# Mutating a nanobody against a Treponema NIPSNAP domain

A tryptophan on one of the target's helices stands out at this site, with the nanobody's framework and CDRs gathered around it. The target is a NIPSNAP domain-containing protein from an unclassified Treponema, possibly just one domain of it.

Target sequence: MVYLIRNVRVTGDWEKMESAAGDFVKHWAKQPQARSVEAWGNIAGPQDAYRFVAKFDSLADEEKFSLGLMEDKGYWEVMTRFIEVFSLEDDELVRTMD

Starting nanobody: QVKLEESGGGLVQAGRSLRLSCAASEHLGNFALMGWFRQAPGKERESVAVIDVLTDRTSYADSVKGRFTISRDNAKKTLYLQMNSLKPEDTAVYYCAALGRNPEYGLSWGQGTQVTVSS

Structure prediction before any mutation:
């Protein structure tokens, strides 16, 4: 399995976090290539750190997903609202081992 | 506030090329997305080319695919749009846009540069 993980910190209003996170997950989930799209919060560890995680069968599916996101007309608006609440730390592309 | 300054526009004959530049006041690594947009008279502003600064993946409007190329130079803090095989339909004001990686640097727009393609 392949995972695309967007690591973020909440740097804005926590009341807006759920709405911004929900809109972001909904936008990613529009792409048919992901098996699942989720937002993860920490039970332990930094309480302001979140991950947005998309799961794929293959690297090729992730590539199609990412290109489709960028071609969607709503992408800039969703990202603009997202950045009002979250700071982007990094994106990771990972696979299950063995 | 991030400042974006476009240059390189002008009057050009159809079939010719232009290269647009967008100088940013911040290191490009501070942005999540950068892109070029255009607005022709009486029309809505439309996306032309976008680069994801985190992954270097690019996307283009169907009308410019194969003719236009977005690129960047981090050392010069500059985003580029190479426009080849220009058509009269490409006539517009071209805008640079950058979306920051955090709330401090939100969405910023340049002032625009005119591109006019004569037949």
């Amino acid at each position: 399995m392949v995972y695309l993980i967007r690591n973020v910190r909440v740097t804005g209003d926590w009341e807006k976090m759920e709405s911004a996170a929900g809109d972001f997950v909904k936008h990613w989930a529009k792409q048919p290539q992901a098996r699942s799209v989720e937002a993860w919060g920490n039970i332990a560890g930094p309480q302001d750190a979140y991950r947005f995680v998309a799961k794929f069968d293959s690297l090729a599916d992730e590539e199609k997903f990412s290109l489709g996101l960028m071609e969607d007309k709503g992408y800039w608006e969703v990202m603009t609202r997202f950045i009002e609440v979250f700071s982007l730390e990094d994106d990771e592309l990972v696979r299950t081992m063995d | 506030q991030v400042k974006l300054e476009e240059s390189g526009g002008g009057l050009v004959q159809a079939g010719r090329s232009l290269r647009l530049s967008c100088a940013a006041s911040e290191h490009l690594g501070n942005f999540a997305l950068m892109g070029w947009f255009r607005q022709a008279p009486g029309k809505e502003r439309e996306s032309v080319a976008v680069i994801d600064v985190l992954t270097d993946r690019t996307s283009y409007a169907d009308s410019v695919k194969g003719r236009f190329t977005i690129s960047r130079d981090n050392a010069k803090k500059t985003l580029y749009l190479q426009m080849n095989s220009l058509k009269p339909e490409d006539t517009a004001v071209y805008y640079c846009a950058a979306l920051g990686r955090n709330p401090e640097y939100g969405l910023s727009w340049g002032q625009g540069t005119q591109v006019t393609v004569s037949s």

Every structure and binding effect here is computed, with nothing measured. Numbering runs sequentially along each chain, without an antibody scheme.

That tryptophan is Trp76, contacted by the binder's Leu33, Phe37, Val50, Ala97 and Leu107. Nearby, CDR2 meets the target's helical Glu62, Ser66 and Met70, while CDR3 reaches the strand around Leu88. Each variant is compared with its parent, the best design so far.

## Arg57Gly+Leu99Phe

This variant's predicted affinity is far lower than the parent's. In CDR2, Arg57 normally salt-bridges to target Glu62 and hydrogen-bonds to Ser66; in CDR3, Leu99 lies against target Met79, Thr80 and Ile83. The variant has no reliable pose, so lost polar contacts and a crowded ring are both possible causes.

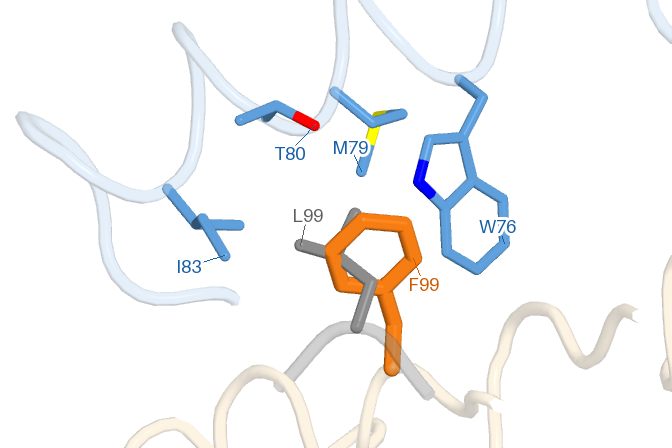
Leu99Phe by target Trp76, Met79, Thr80 and Ile83, with the old side chain gray, the new orange and the target blue. In every panel, a dashed line is a polar contact in that particular model; the text follows the consensus of the predictions, so the two can differ.

## Asn102Thr

With Asn102Thr, binding is expected to stay about level. Both small polar side chains rest against target Ser87 from CDR3, so the parent stays.

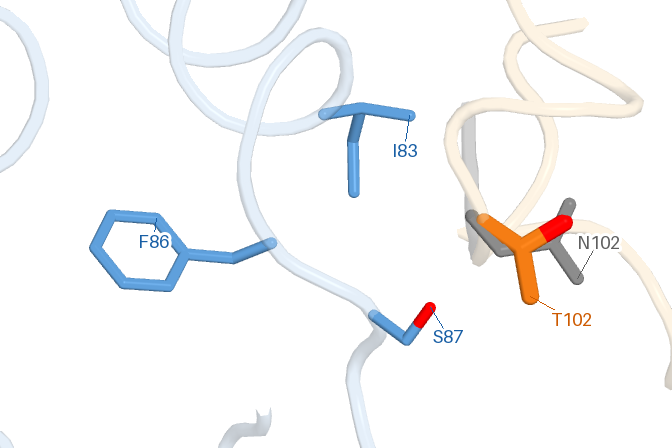
Asn102Thr near target Ile83, Phe86 and Ser87.

## Ser59Asp

Ser59Asp is predicted to hurt binding. This CDR2 serine touches target Met70 and Glu71. Aspartate keeps Met70 and gains a salt bridge to target Lys73, but loses Glu71. Repulsion from that glutamate may outweigh the new pairing.

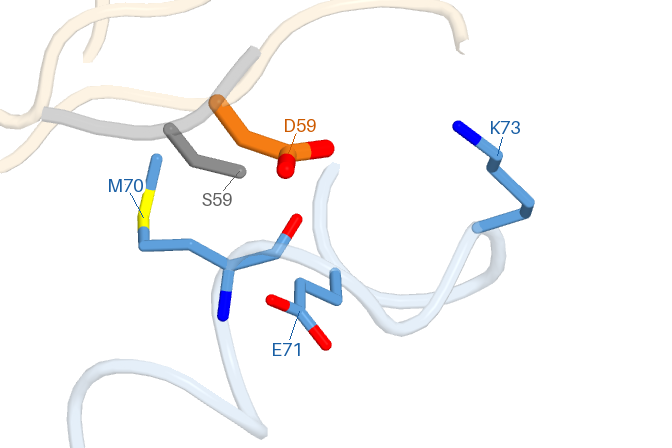
Ser59Asp with target Met70, Glu71 and Lys73.

## Gly100Leu

The modelled affinity of Gly100Leu is far below the parent's. Either residue only grazes target Ile83, and the binder's Asn102 loses target Ser87. The contacts hardly explain such a drop; CDR3 may need glycine's backbone freedom.

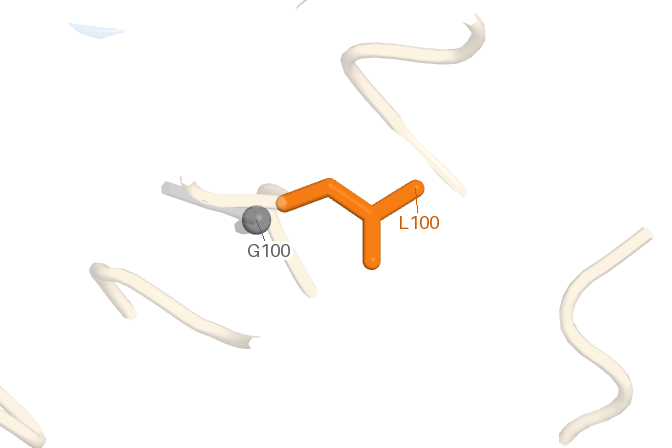
Gly100Leu, with no target residue close enough to draw.

## Leu99Pro

Once proline replaces Leu99, expected binding is about unchanged. Proline keeps target Met79 and Thr80 and trades Ile83 for Trp76. The binder's Leu54 gains target Asp91, while Arg101 loses its backbone hydrogen bond to target Leu88, among other shifts. These may cancel out, and leucine stays.

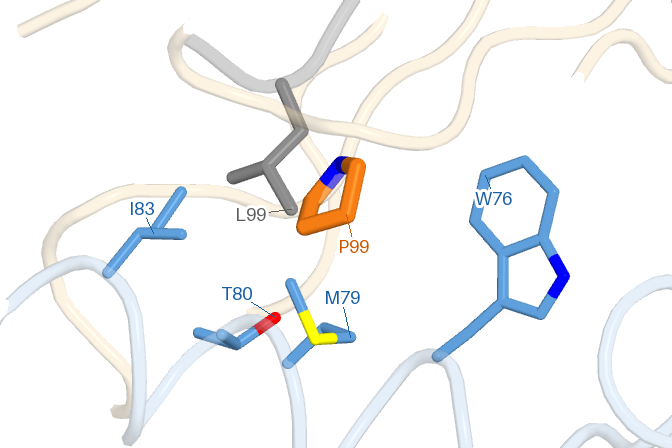
Leu99Pro against target Trp76, Met79, Thr80 and Ile83.

## Leu99Trp+Gly100Ser

This pair is predicted to hurt binding badly, and no dependable pose emerges. Tryptophan may be too large for leucine's place on the target helix, or losing the glycine may distort CDR3. Neither can be singled out.

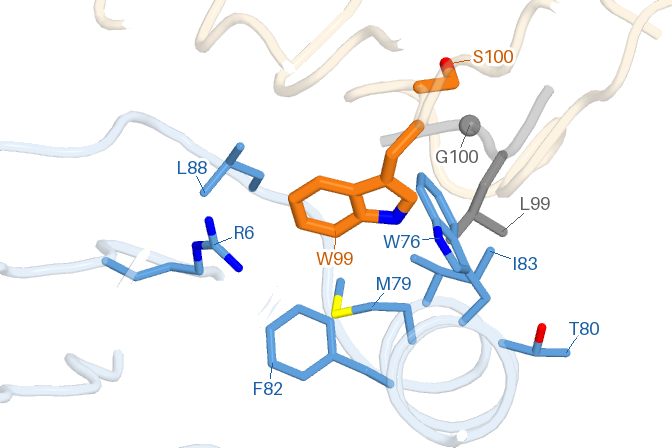
Leu99Trp+Gly100Ser near target Trp76, Met79, Ile83 and Leu88.

## Pro103Ser

Pro103Ser has higher predicted affinity and becomes the parent. Proline in CDR3 leans on target Glu84 and Phe86, whereas serine makes a backbone-to-backbone hydrogen bond with Ile83. Proline lacks an amide hydrogen and restricts the backbone, so removing it plausibly lets the loop settle. In CDR2, Asp52 gains a salt bridge to target Arg6, and Leu54 reaches target Leu88 and Asp91.

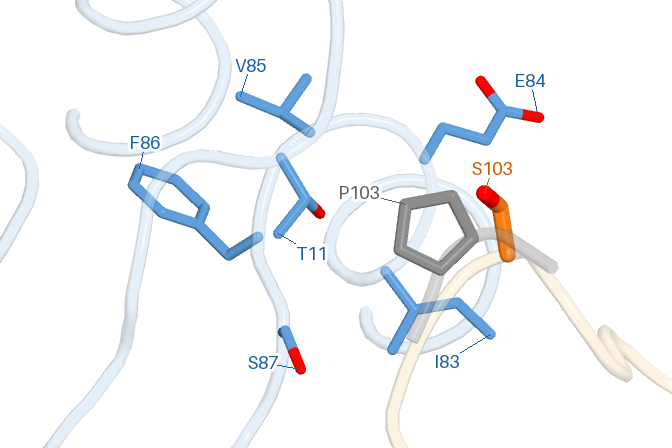
Pro103Ser beside target Ile83, Glu84 and Phe86.

## Thr58Tyr

With Thr58Tyr, binding is expected to hold roughly steady. Neither side chain does more than brush target Leu67 and Met70, so this CDR2 position seems peripheral. Ser59 gains a hydrogen bond to target Glu71, while Asp52 loses target Arg6. Threonine stays.

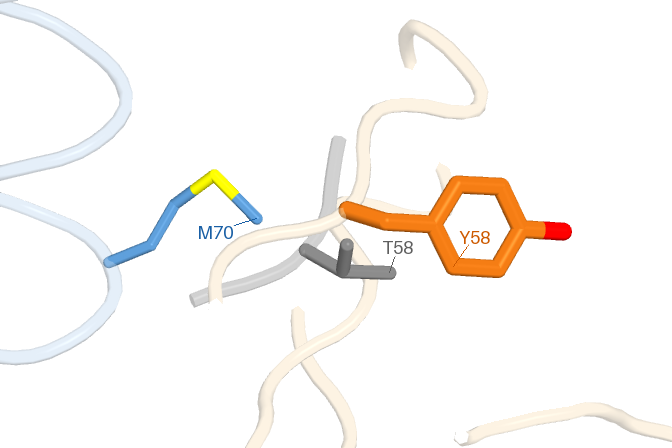
Thr58Tyr near target Met70.

## Asp52Asn

Asp52Asn is about neutral for predicted binding and is not kept. Aspartate pairs with target Arg6 and touches Met70, but sits near the like-charged Asp91. Asparagine gives up Arg6 and Met70 and hydrogen-bonds to Asp91, apparently an even trade.

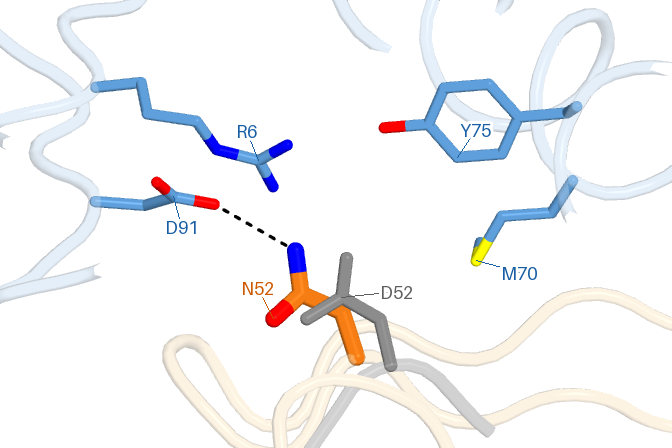
Asp52Asn among target Arg6, Met70, Tyr75 and Asp91.

## Ala32Gly

The computed affinity of Ala32Gly roughly matches the parent's. This CDR1 position scarcely reaches target Leu88 either way, so the methyl group probably contributes little. Alanine stays.

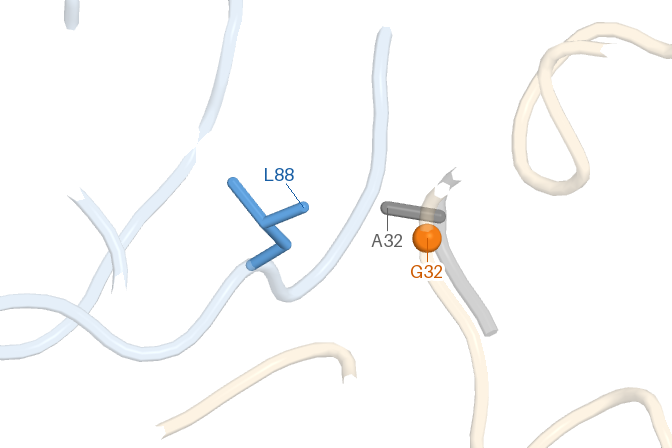
Ala32Gly near target Leu88.

## Leu54Phe

With phenylalanine at position 54, expected binding remains about level. The ring keeps leucine's contacts with target Leu88 and Asp91 and adds Asp90, but the binder's Asp52 loses Arg6 and Leu33 loses Met79. The extra bulk seems to buy nothing, and leucine stays.

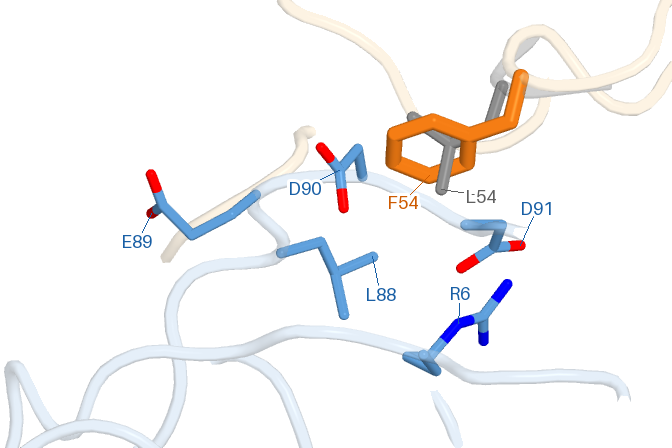
Leu54Phe by target Leu88, Asp90 and Asp91.

## Leu33Gly+Gly106Tyr

This combination is predicted to hurt binding severely. Leu33 in CDR1 covers target Tyr75, Trp76 and Met79, while glycine hardly reaches Trp76. In CDR3, Tyr106 settles against target Ile83 and Glu84, where glycine made almost no contact. Uncovering the hydrophobic patch is a plausible cause, but the tyrosine could also disturb the loop.

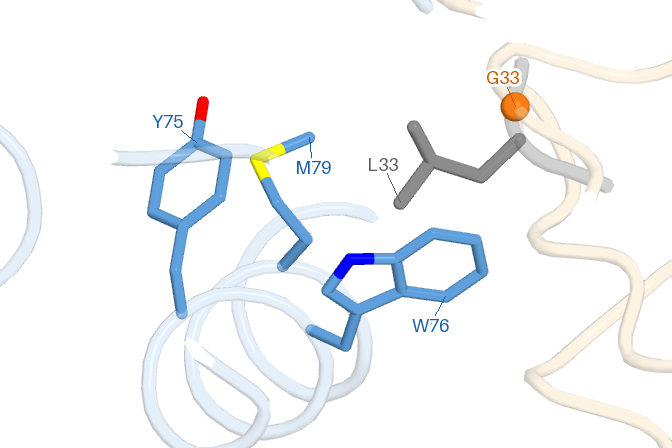
Leu33Gly facing target Tyr75, Trp76 and Met79.

## Arg101His

Predicted affinity is lower for Arg101His. The backbone hydrogen bond from CDR3 to target Leu88 survives, and histidine adds another to that residue's backbone. However, arginine's packing on Leu88 and its bond to the Glu89 backbone disappear. The binder's Leu54 also loses target Leu88 and Asp91, and Asn102 its hydrogen bond to Ser87. The ring may fit this strand less well than a flexible chain.

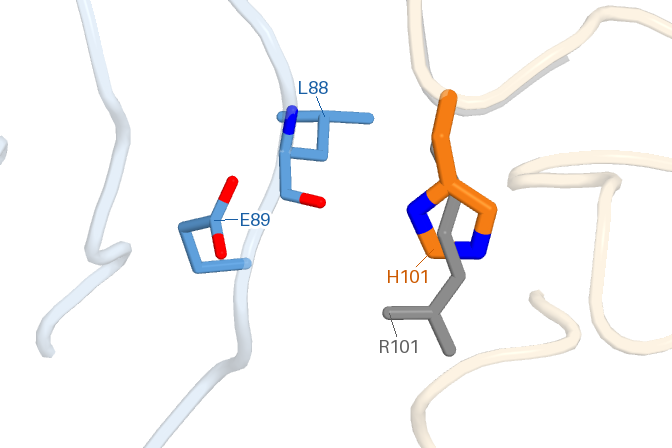
Arg101His beside target Leu88 and Glu89.

## Ser103Arg

With Ser103Arg, binding is expected to stay close to the parent's. Arginine retains the backbone bond to target Ile83 and adds contact with Glu84, while Asn102 loses its hydrogen bond to target Ser87. This suggests the backbone matters more here than the side chain. Serine stays.

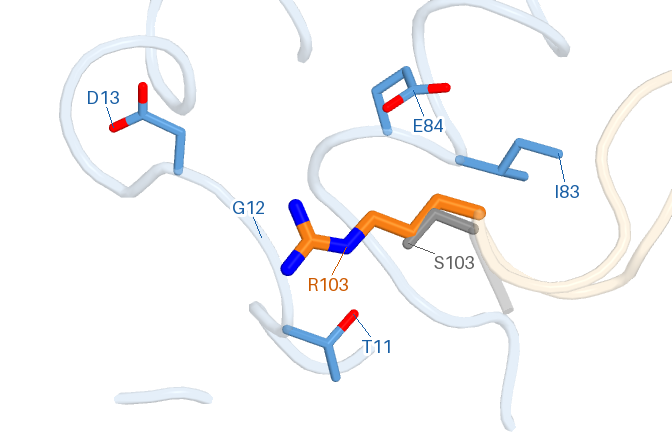
Ser103Arg near target Asp13, Ile83 and Glu84.

## Thr55Gln

Thr55Gln is predicted to help binding and is carried forward. Threonine in CDR2 only rests on target Asp91. The longer glutamine keeps that contact and hydrogen-bonds to both Asp91 and Ser66, linking strand and helix. That bridge probably explains the gain, although the binder's Arg57 loses its own bond to Ser66 and the framework salt bridges shift.

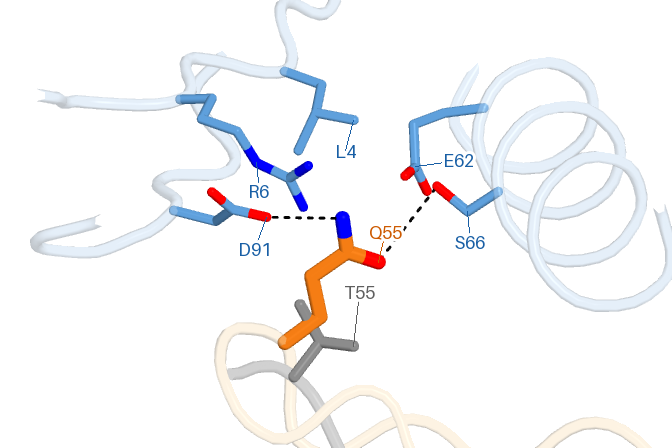
Thr55Gln with target Arg6, Glu62, Ser66 and Asp91.

## Ser59Tyr

The modelled affinity of Ser59Tyr is about the same as the parent's. Tyrosine still touches target Met70 and Glu71, without the hydrogen bond that serine now makes to Glu71. Given the aspartate result, size seems better tolerated here than negative charge. Serine stays.

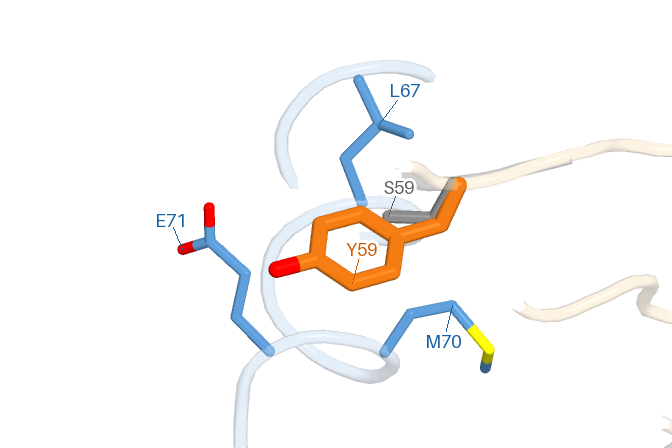
Ser59Tyr near target Leu67, Met70 and Glu71.

## Val50Tyr+Arg101Leu

Once both mutations are in, binding is expected to increase, and both are kept. In CDR2, Tyr50 retains valine's contacts with target Met70 and Trp76, adds Tyr75 and hydrogen-bonds to the Met70 backbone. Leu101 drops arginine's bond to target Glu89 but keeps the backbone bond to Leu88 and nestles against that residue. The binder's Asp52 also gains a hydrogen bond to target Tyr75. Both mutations suit their hydrophobic surroundings, but neither is tested alone.

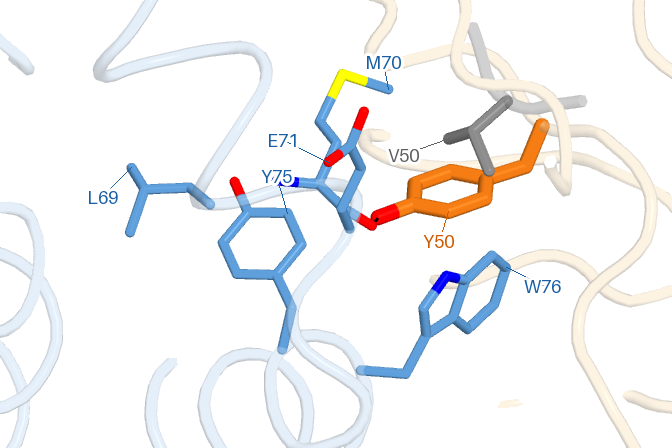
Val50Tyr against target Met70, Tyr75 and Trp76.

## The final design

The best design carries Val50Tyr+Thr55Gln+Arg101Leu+Pro103Ser. Its predicted binding is far better than the start's, and its interface is modelled with confidence.

Final nanobody: QVKLEESGGGLVQAGRSLRLSCAASEHLGNFALMGWFRQAPGKERESVAYIDVLQDRTSYADSVKGRFTISRDNAKKTLYLQMNSLKPEDTAVYYCAALGLNSEYGLSWGQGTQVTVSS

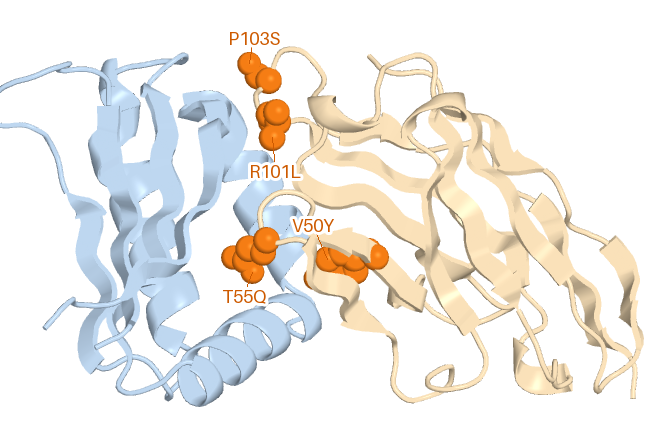
The final complex, with the target pale blue, the binder pale orange and the mutated side chains as orange spheres.

## What this target wants

The predictions favor hydrophobic cover over the target's Met70, Tyr75, Trp76 and Met79, supplied by the binder's Leu33, Phe37, Tyr50, Ala97, Leu99 and Leu107. Position 99 accepts leucine or proline, while aromatics there appear only in pairs that fare much worse.

In CDR3, they favor backbone hydrogen bonds from position 101 to target Leu88 and from 103 to target Ile83. That suggests leucine or arginine at 101, serine or arginine at 103, and glycine at 100.

In CDR2, the favored arrangement has Gln55 bridging target Ser66 and Asp91, with Arg57 paired to target Glu62. Binder positions 32, 52, 54, 58 and 102 tolerate the substitutions tried.

The models argue against Asp59, Leu100, His101 and Pro103 in the binder. Stripping the side chain from Leu33 or Arg57 also looks risky, though each is tested only alongside another mutation.